# A minibinder for a VRR-NUC domain-containing protein from unclassified Dyadobacter

Target sequence: MESIRWLESDIQSFIVLKLRDLLQDEPGSYIFWGDMGGMKTTVRTASKAKALGLEQGIPDLFLMFPGHRLVCIELKRKGGVVSGEQKKKHAAMQEMGFPVYVVKAKTPADGWSQVLTILQRYGI

Starting binder: SRKEDVKKLALDSMKYLKENFDKYLKKKSAKSKDNSDDDDDDKKKKIKEAAKVFFDIFGGFLNYLKSL

Structure prediction before any mutation:
């Protein structure tokens, strides 16, 4: 089973599903969204992503926790490289007081485990 | 109610986002008082780049609020 090569989009879609599932049990414990606003629902309908000409990267995930704490999660496949443009974006976010977490994942379960660890830091 | 809890978190978060960006702008403006023409152009460019990042984040948050 570990021979399957996962696309970053597959891993992120799994993470988004798990984030939504967790909220069904604890509504209002956090807020999350992607770069494109309605992305958490509409990206799973492939026609919108295809119509937008979605580039090889995937949108950043933003999480808002109680106590006024915004974080960004940048998902990469294991071995992926953060581009110079992404580094500039992350630096600007950090200067505004918004932490950035880079999650490098080989599988959907690995990605979710890392995201869950981040959630637990913020009391989820 | 839980609907009110989500709305409260959303409103508090909007305030927080604006406050953090305002603090950032204040810091960047204060650092430019020791001016040259090159420093002014670089400062404006960095502020414009940071503003684009902030408004992308803020816009995504506003779209989330519309879905509530």
């Amino acid at each position: 089973m570990e021979s399957i090569r996962w696309l970053e989009s597959d891993i992120q879609s799994f993470i988004v599903l798990k984030l939504r599932d967790l909220l069904q049990d604890e509504p209002g414990s956090y807020i999350f969204w992607g770069d494109m606003g309605g992305m958490k629902t509409t990206v799973r309908t492939a026609s919108k992503a295809k119509a937008l000409g979605l580039e090889q990267g995937i949108p950043d995930l933003f999480l808002m926790f109680p106590g006024h704490r915004l974080v960004c999660i940048e998902l990469k496949r294991k071995g992926g490289v953060v581009s110079g443009e992404q580094k500039k974006k992350h630096a600007a976010m950090q200067e505004m007081g918004f932490p950035v977490y880079v999650v490098k994942a080989k599988t959907p379960a690995d990605g979710w485990s890392q995201v869950l660890t981040i959630l637990q830091r913020y009391g989820i | 109610s839980r609907k009110e809890d989500v709305k409260k978190l959303a409103l508090d978060s909007m305030k927080y986002l604006k406050e953090n960006f305002d603090k950032y702008l204040k810091k960047k403006s204060a650092k430019s008082k020791d001016n040259s023409d090159d420093d002014d152009d670089d400062k404006k460019k960095k502020i414009k780049e940071a503003a684009k990042v902030f408004f992308d984040i803020f816009g995504g948050f506003l779209n989330y609020l519309k879905s509530l």

Nothing here is measured in a lab: every structure and outcome is a computer's prediction of how the two chains fit together.

## The binder's two helices and the target's strands

Mutant 1. What does Phe61→Tyr do in the binder's helix 2, where the ring rests on target Ile31 and Trp33?

Result: It scores below the starting design, which remains the running best. Tyrosine keeps both contacts, but binder Tyr16 loses its hydrogen bond to the backbone of target Leu70. The added hydroxyl may suit this nonpolar patch poorly.

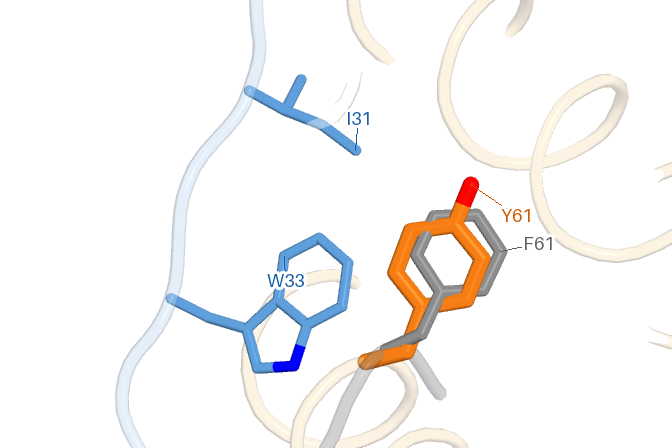
Phe61→Tyr beside target Ile31 and Trp33, with the old side chain gray, the new one orange and the target's residues blue. These views use one predicted model apiece and draw its polar contacts as dashes; only those that persist from model to model count as bonds in the text.

Mutant 2. How does Tyr16→Leu + Phe54→Trp + Gly60→Val + Tyr64→Ile fare? Binder Tyr16 lies against target Met64, His68, Arg69, Leu70 and Phe98, hydrogen-bonding to the His68 and Leu70 backbones. Phe54 meets target Met96, Gly60 grazes target Trp33, and Tyr64 meets target Ile31.

Result: The mutant scores far below the running best, with no reliable docking predicted. Leucine cannot make tyrosine's side-chain hydrogen bonds, but any of the replacements could be responsible.

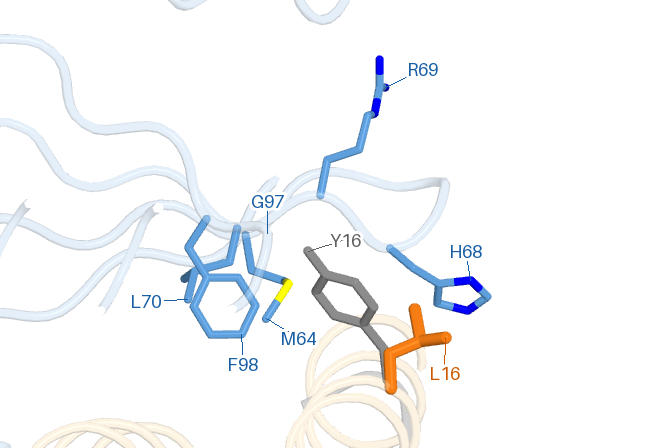
Tyr16→Leu, overlaid on the earlier pose, near target Met64, His68, Leu70 and Phe98.

Mutant 3. What happens with Ala10→His, at a helix 1 position that only brushes target Ile31?

Result: This is expected to hurt badly, and the binder's placement becomes uncertain. A bulky, polar ring may not fit where a methyl group does.

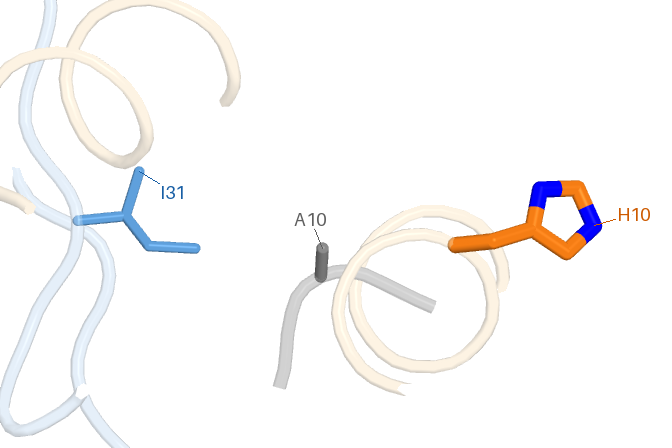
Ala10→His, overlaid on the earlier pose, near target Ile31.

Mutant 4. What comes of Asp12→Leu + Ser13→Tyr + Glu49→Trp + Asn63→Phe? In helix 1, Asp12 touches target His68 and Ser13 touches target Met64. Binder Glu49 and Asn63 have no lasting partner.

Result: It scores far below the running best and yields no trustworthy complex. All the new side chains are larger, so crowding is plausible, though none can be singled out.

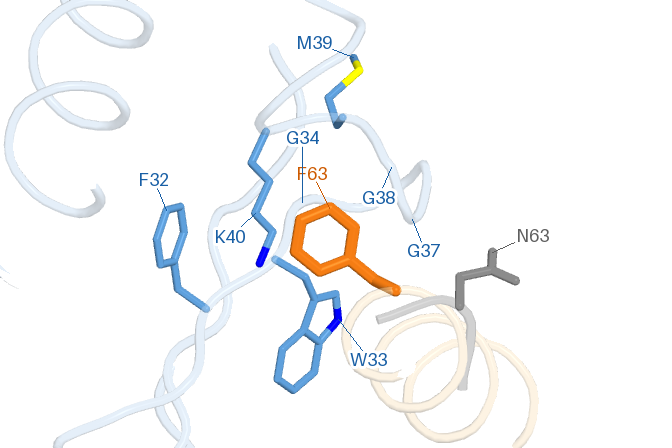
Asn63→Phe, overlaid on the earlier pose, near target Phe32, Trp33, Met39 and Lys40.

Mutant 5. What about Asn20→Met + Tyr24→His + Gly60→Ile + Tyr64→Trp? Binder Asn20 hydrogen-bonds to the backbone of target Met96 and touches target Phe98, while Tyr24 lies on target Glu95 and Met96. Gly60 and Tyr64 face target Trp33 and Ile31, respectively.

Result: The set is expected to hurt greatly, leaving the binder without a dependable position. Losing the asparagine's hydrogen bond or adding bulk to helix 2 could each contribute.

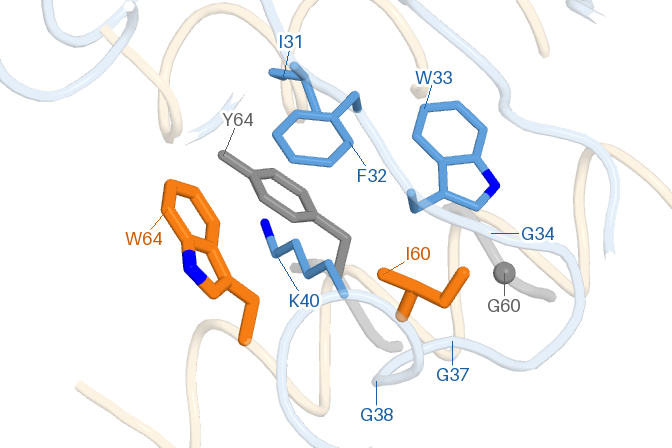
Gly60→Ile + Tyr64→Trp, overlaid on the earlier pose, near target Ile31, Phe32 and Trp33.

Mutant 6. How does Phe61→Asn affect the ring's site on target Ile31 and Trp33?

Result: It scores far below the running best, and no convincing complex emerges. A small polar amide is probably a poor cover for these hydrophobic side chains.

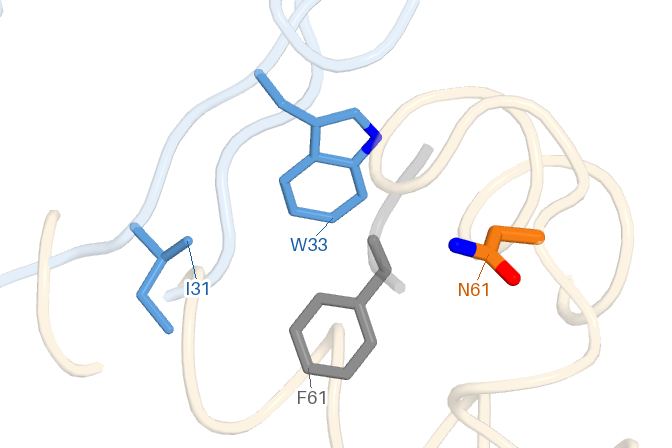
Phe61→Asn, overlaid on the earlier pose, near target Ile31 and Trp33.

Mutant 7. And what does Phe61→Leu do against the same target pair, Ile31 and Trp33?

Result: Scoring above the starting design, it becomes the running best. Leucine holds only Trp33. Binder Tyr24 gains a hydrogen bond to target Glu95, the Ile57 backbone gains one to target Trp33, and Ala50 reaches target Met96, although binder Tyr16 loses some contacts. A smaller side chain that is still nonpolar may let helix 2 settle more closely.

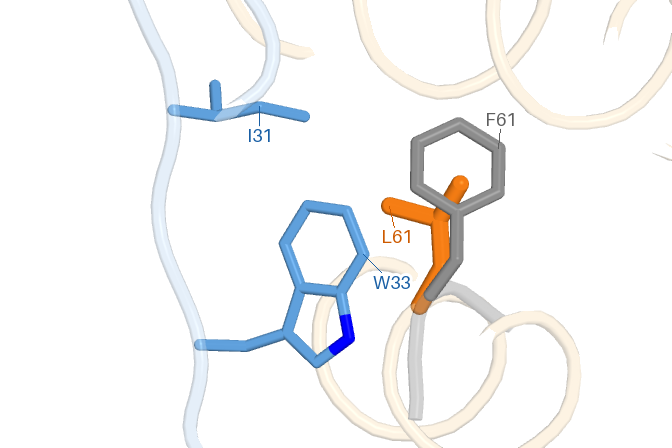
Phe61→Leu beside target Ile31 and Trp33.

## Around target Ile31 and Pro66

Mutant 8. What follows from Leu9→Asn, where the helix 1 leucine nestles among target Tyr30, Ile31 and Pro66?

Result: The replacement is expected to hurt a great deal. Asparagine trades that packing for hydrogen bonds to the backbone of target Phe65, Gly67 and His68. These apparently cannot make up for the lost hydrophobic contact.

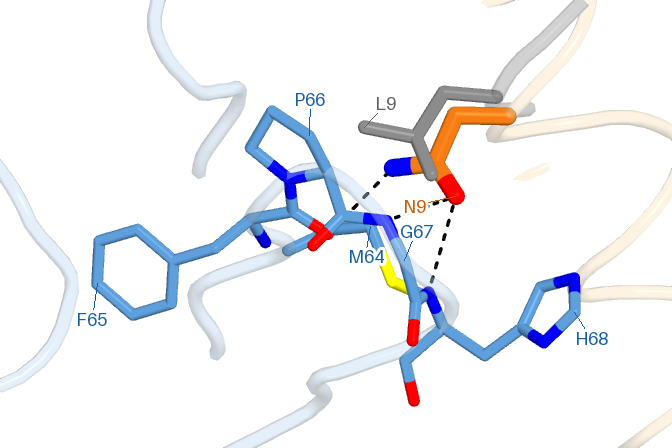
Leu9→Asn, with the old binder overlaid on the new pose, beside target Phe65, Pro66, Gly67 and His68.

Mutant 9. What does Val6→Gln change, given that the binder's valine only skims target Gly28 and Ile31?

Result: It is expected to help, and joins Leu61 in the running best. Glutamine rests on target Ile31, and binder Asp12 gains a hydrogen bond to target His68. The longer side chain probably spans a gap that valine leaves open.

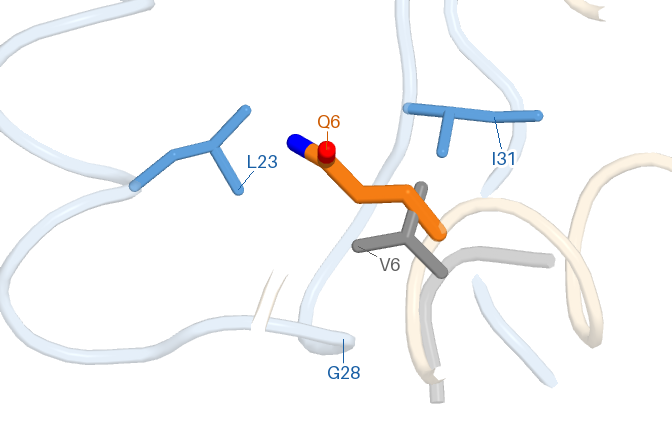
Val6→Gln beside target Leu23, Gly28 and Ile31.

Mutant 10. How does Leu9→Phe + Ser13→Leu + Glu49→Asp + Ala50→Leu fare? Binder Leu9 sits among target Tyr30, Ile31 and Pro66, Ser13 on target Met64, and Ala50 on target Met96. Glu49 grazes target Lys88, Lys89 and Ala92.

Result: The mutant scores far below the running best, and its docking is unreliable. Enlarging positions 9, 13 and 50 together may overfill the interface, but their separate effects are unknown.

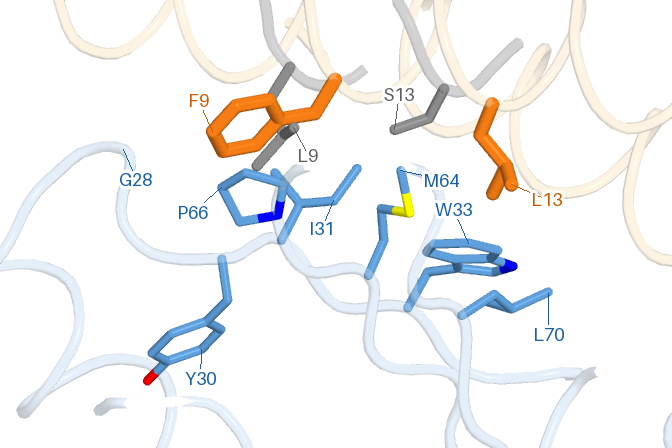
Leu9→Phe + Ser13→Leu near target Tyr30, Ile31, Met64 and Pro66.

## Target Lys88, Lys89 and Phe98

Mutant 11. What does Glu49→Arg do in helix 2, where the glutamate lightly touches target Lys88, Lys89 and Ala92?

Result: It scores about level with the running best and is not kept. Arginine lies against Lys88 and Ala92, but brings its positive charge near Lys88's. Binder Asp56 also loses a salt bridge to target Lys89. Gains and losses may cancel.

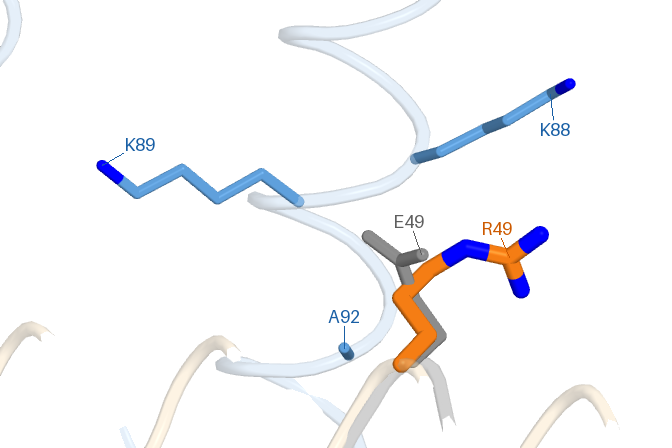
Glu49→Arg beside target Lys88, Lys89 and Ala92.

Mutant 12. What is the effect of Lys52→Gln, at a helix 2 position with no persistent target contact?

Result: Little change is expected, and the running best stands. Glutamine hydrogen-bonds to target Lys89 while binder Asp56 loses its salt bridge there, perhaps an even exchange.

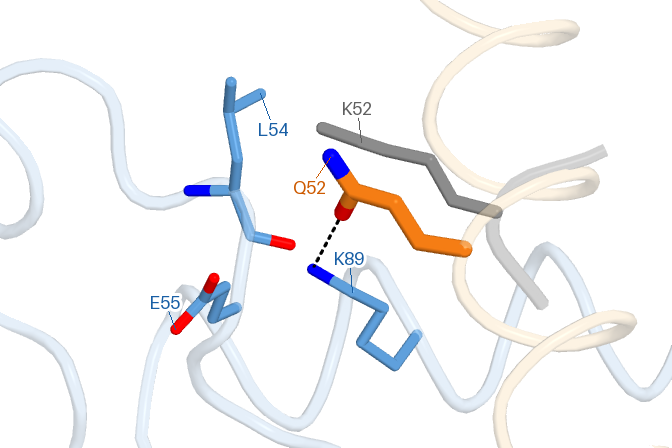
Lys52→Gln near target Leu54, Glu55 and Lys89.

Mutant 13. What happens with Ile57→Met? The binder's isoleucine sits among target Trp33, Phe62, Leu70 and Met93, its backbone hydrogen-bonded to Trp33.

Result: The two designs score about the same, so isoleucine stays. Methionine retains the hydrogen bond and leans on target Phe62 and Phe98. This hydrophobic pocket seems to accept either shape.

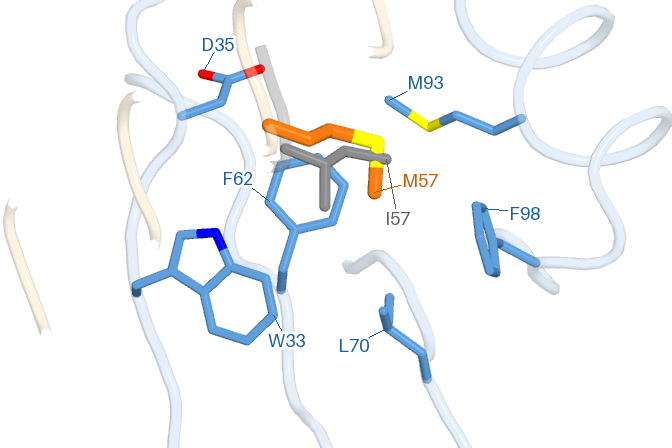
Ile57→Met among target Trp33, Phe62, Leu70, Met93 and Phe98.

Mutant 14. How does Glu49→Gln affect the glutamate's loose contact with target Lys88, Lys89 and Ala92?

Result: It is expected neither to help nor to hurt, and is set aside. Glutamine rests on Lys88. With negative, positive and neutral side chains scoring alike, charge here seems to matter little by itself.

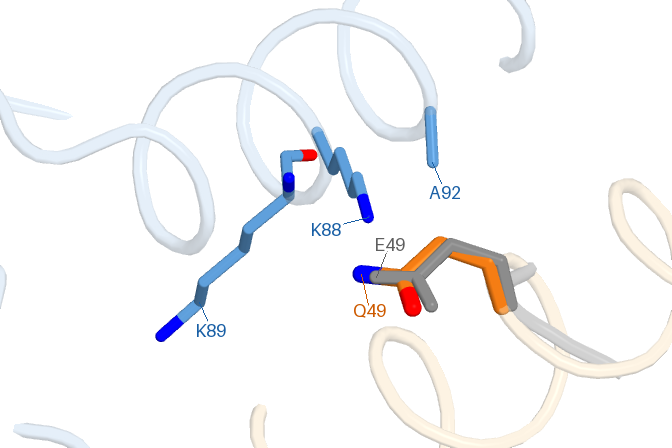
Glu49→Gln beside target Lys88, Lys89 and Ala92.

Mutant 15. What comes of Leu17→Val in helix 1, where leucine touches target Met64 and Phe98?

Result: The mutant roughly matches the running best, which is unchanged. Valine keeps only Phe98, but binder Leu9 and Tyr16 pick up Met64, possibly compensating for the shorter side chain.

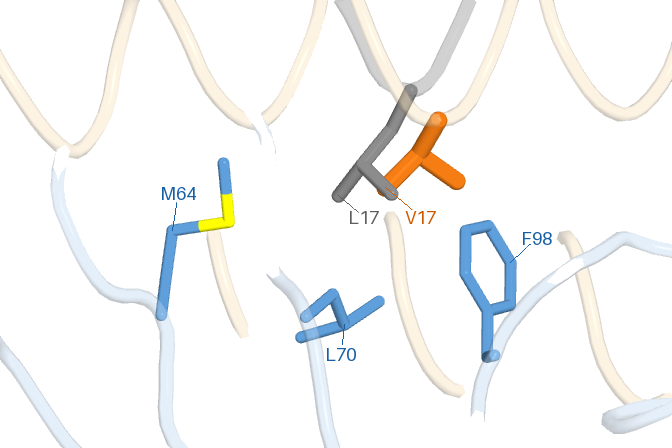
Leu17→Val beside target Met64, Leu70 and Phe98.

Mutant 16. What does Asn20→Ile do, given that the binder's asparagine touches target Phe98 and hydrogen-bonds to the backbone of target Met96?

Result: It scores below the running best and is dropped. Isoleucine still meets Phe98 but has no polar group to offer the backbone, which likely explains the loss.

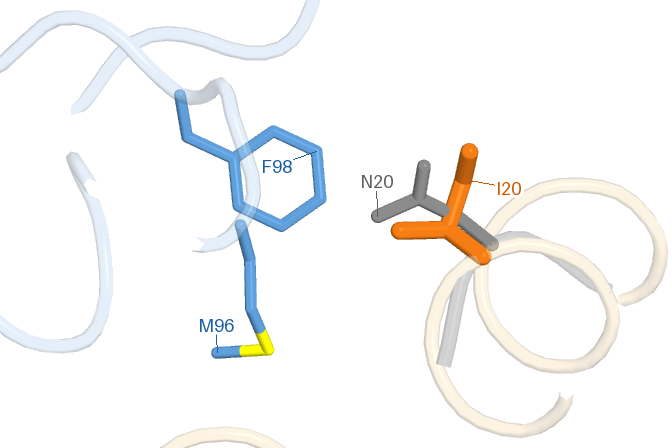
Asn20→Ile beside target Met96 and Phe98.

## Along both binder helices

Mutant 17. How does Asp5→Asn + Leu9→Tyr + Tyr24→Met + Leu61→Ile fare? Binder Asp5 brushes target Pro27 and Gly28, and Leu9 fits among target Tyr30, Ile31 and Pro66. Tyr24 lies on target Glu95 and Met96, hydrogen-bonding to Glu95, and Leu61 rests on target Trp33.

Result: Together they are expected to hurt severely. Asn5 has no stable partner, Tyr9 keeps only Ile31, Met24 hardly reaches the target, and Ile61 still meets Trp33. Thinner contact at both ends of helix 1 is a plausible cause, though no replacement is isolated.

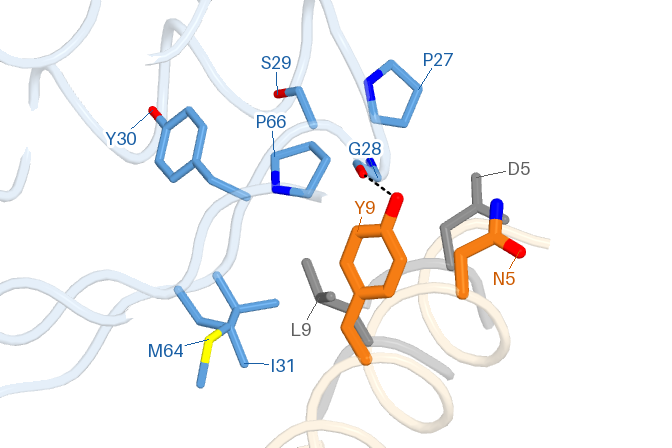
Leu9→Tyr + Asp5→Asn near target Pro27, Gly28, Tyr30, Ile31 and Pro66.

Mutant 18. What about Met14→Leu + Glu49→Arg + Ile57→Met + Lys66→Ala? Binder Met14 and Lys66 make no regular target contact. Glu49 grazes target Lys88, Lys89 and Ala92, and Ile57 occupies the pocket of target Trp33, Phe62, Leu70 and Met93.

Result: This mutant scores above the running best and takes its place. Arg49 forms a salt bridge with target Glu85 while still lying against the like-charged Lys88, and Met57 meets target Phe62 and Phe98. Leu14 and Ala66 stay off the target. Arg49 and Met57 each change little alone, so the gain may arise from the combination or from effects within the binder; the contacts do not settle which.

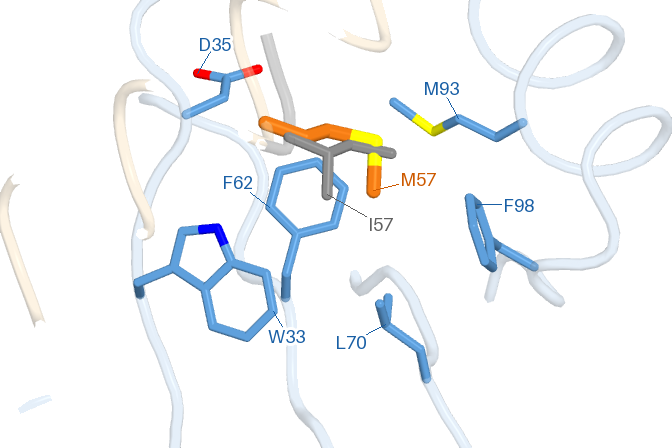
Ile57→Met among target Trp33, Phe62, Leu70, Met93 and Phe98.

Mutant 19. What does Met57→Arg do, where the binder's methionine lies against target Phe62 and Phe98?

Result: It scores far below the running best, with no credible docking, so methionine stays. Burying a charge in a pocket that accepts isoleucine and methionine is probably costly.

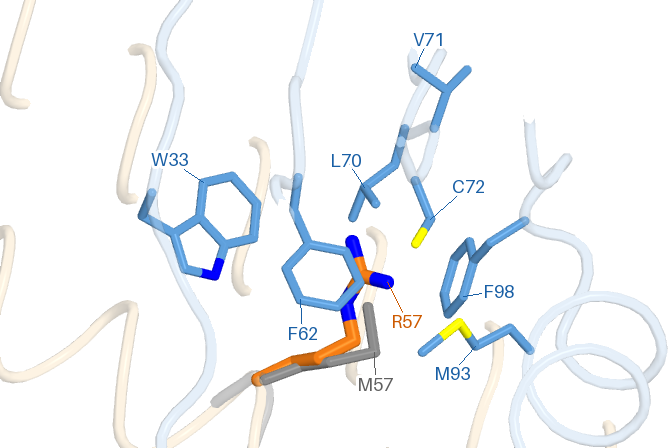
Met57→Arg, overlaid on the earlier pose, near target Trp33, Phe62, Leu70 and Phe98.

## The complete interface

The best design overall is mutant 18, carrying Val6→Gln + Met14→Leu + Glu49→Arg + Ile57→Met + Phe61→Leu + Lys66→Ala. It scores far above the starting design, and its interface is predicted with confidence.

Final binder: SRKEDQKKLALDSLKYLKENFDKYLKKKSAKSKDNSDDDDDDKKKKIKRAAKVFFDMFGGLLNYLASL

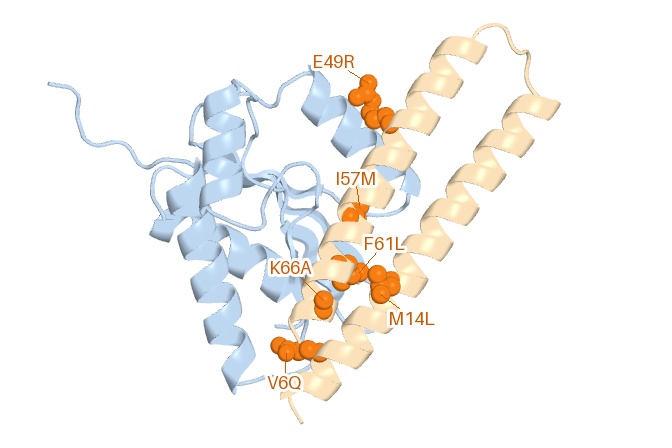
The whole final complex, with the target pale blue, the binder pale orange and the side chains that differ from the start as orange spheres.

## What this target wants from a binder

The predictions favor a hydrophobic core of moderate-sized side chains. In the binder, that means leucine at 9 against target Tyr30, Ile31, Met64 and Pro66, leucine or valine at 17 against target Phe98, isoleucine or methionine at 57 against target Phe62, and leucine at 61 against target Trp33.

Around this core, they favor the reach of binder Gln6 toward target Ile31 and the hydrogen bond from binder Asn20 to the backbone of target Met96. The best design also keeps binder Tyr16 on target Met64, His68 and Phe98, Tyr24 on target Glu95 and Met96, and Tyr64 on target Ile31 and Trp33, though these tyrosines are replaced only in groups. Binder positions 49 and 52, near the target's lysines, tolerate several polar side chains.

The predictions disfavor asparagine at binder positions 9 and 61, tyrosine at 61, arginine at 57, histidine in place of the small Ala10, and isoleucine in place of Asn20. Enlarging several target-facing side chains at once also fares poorly.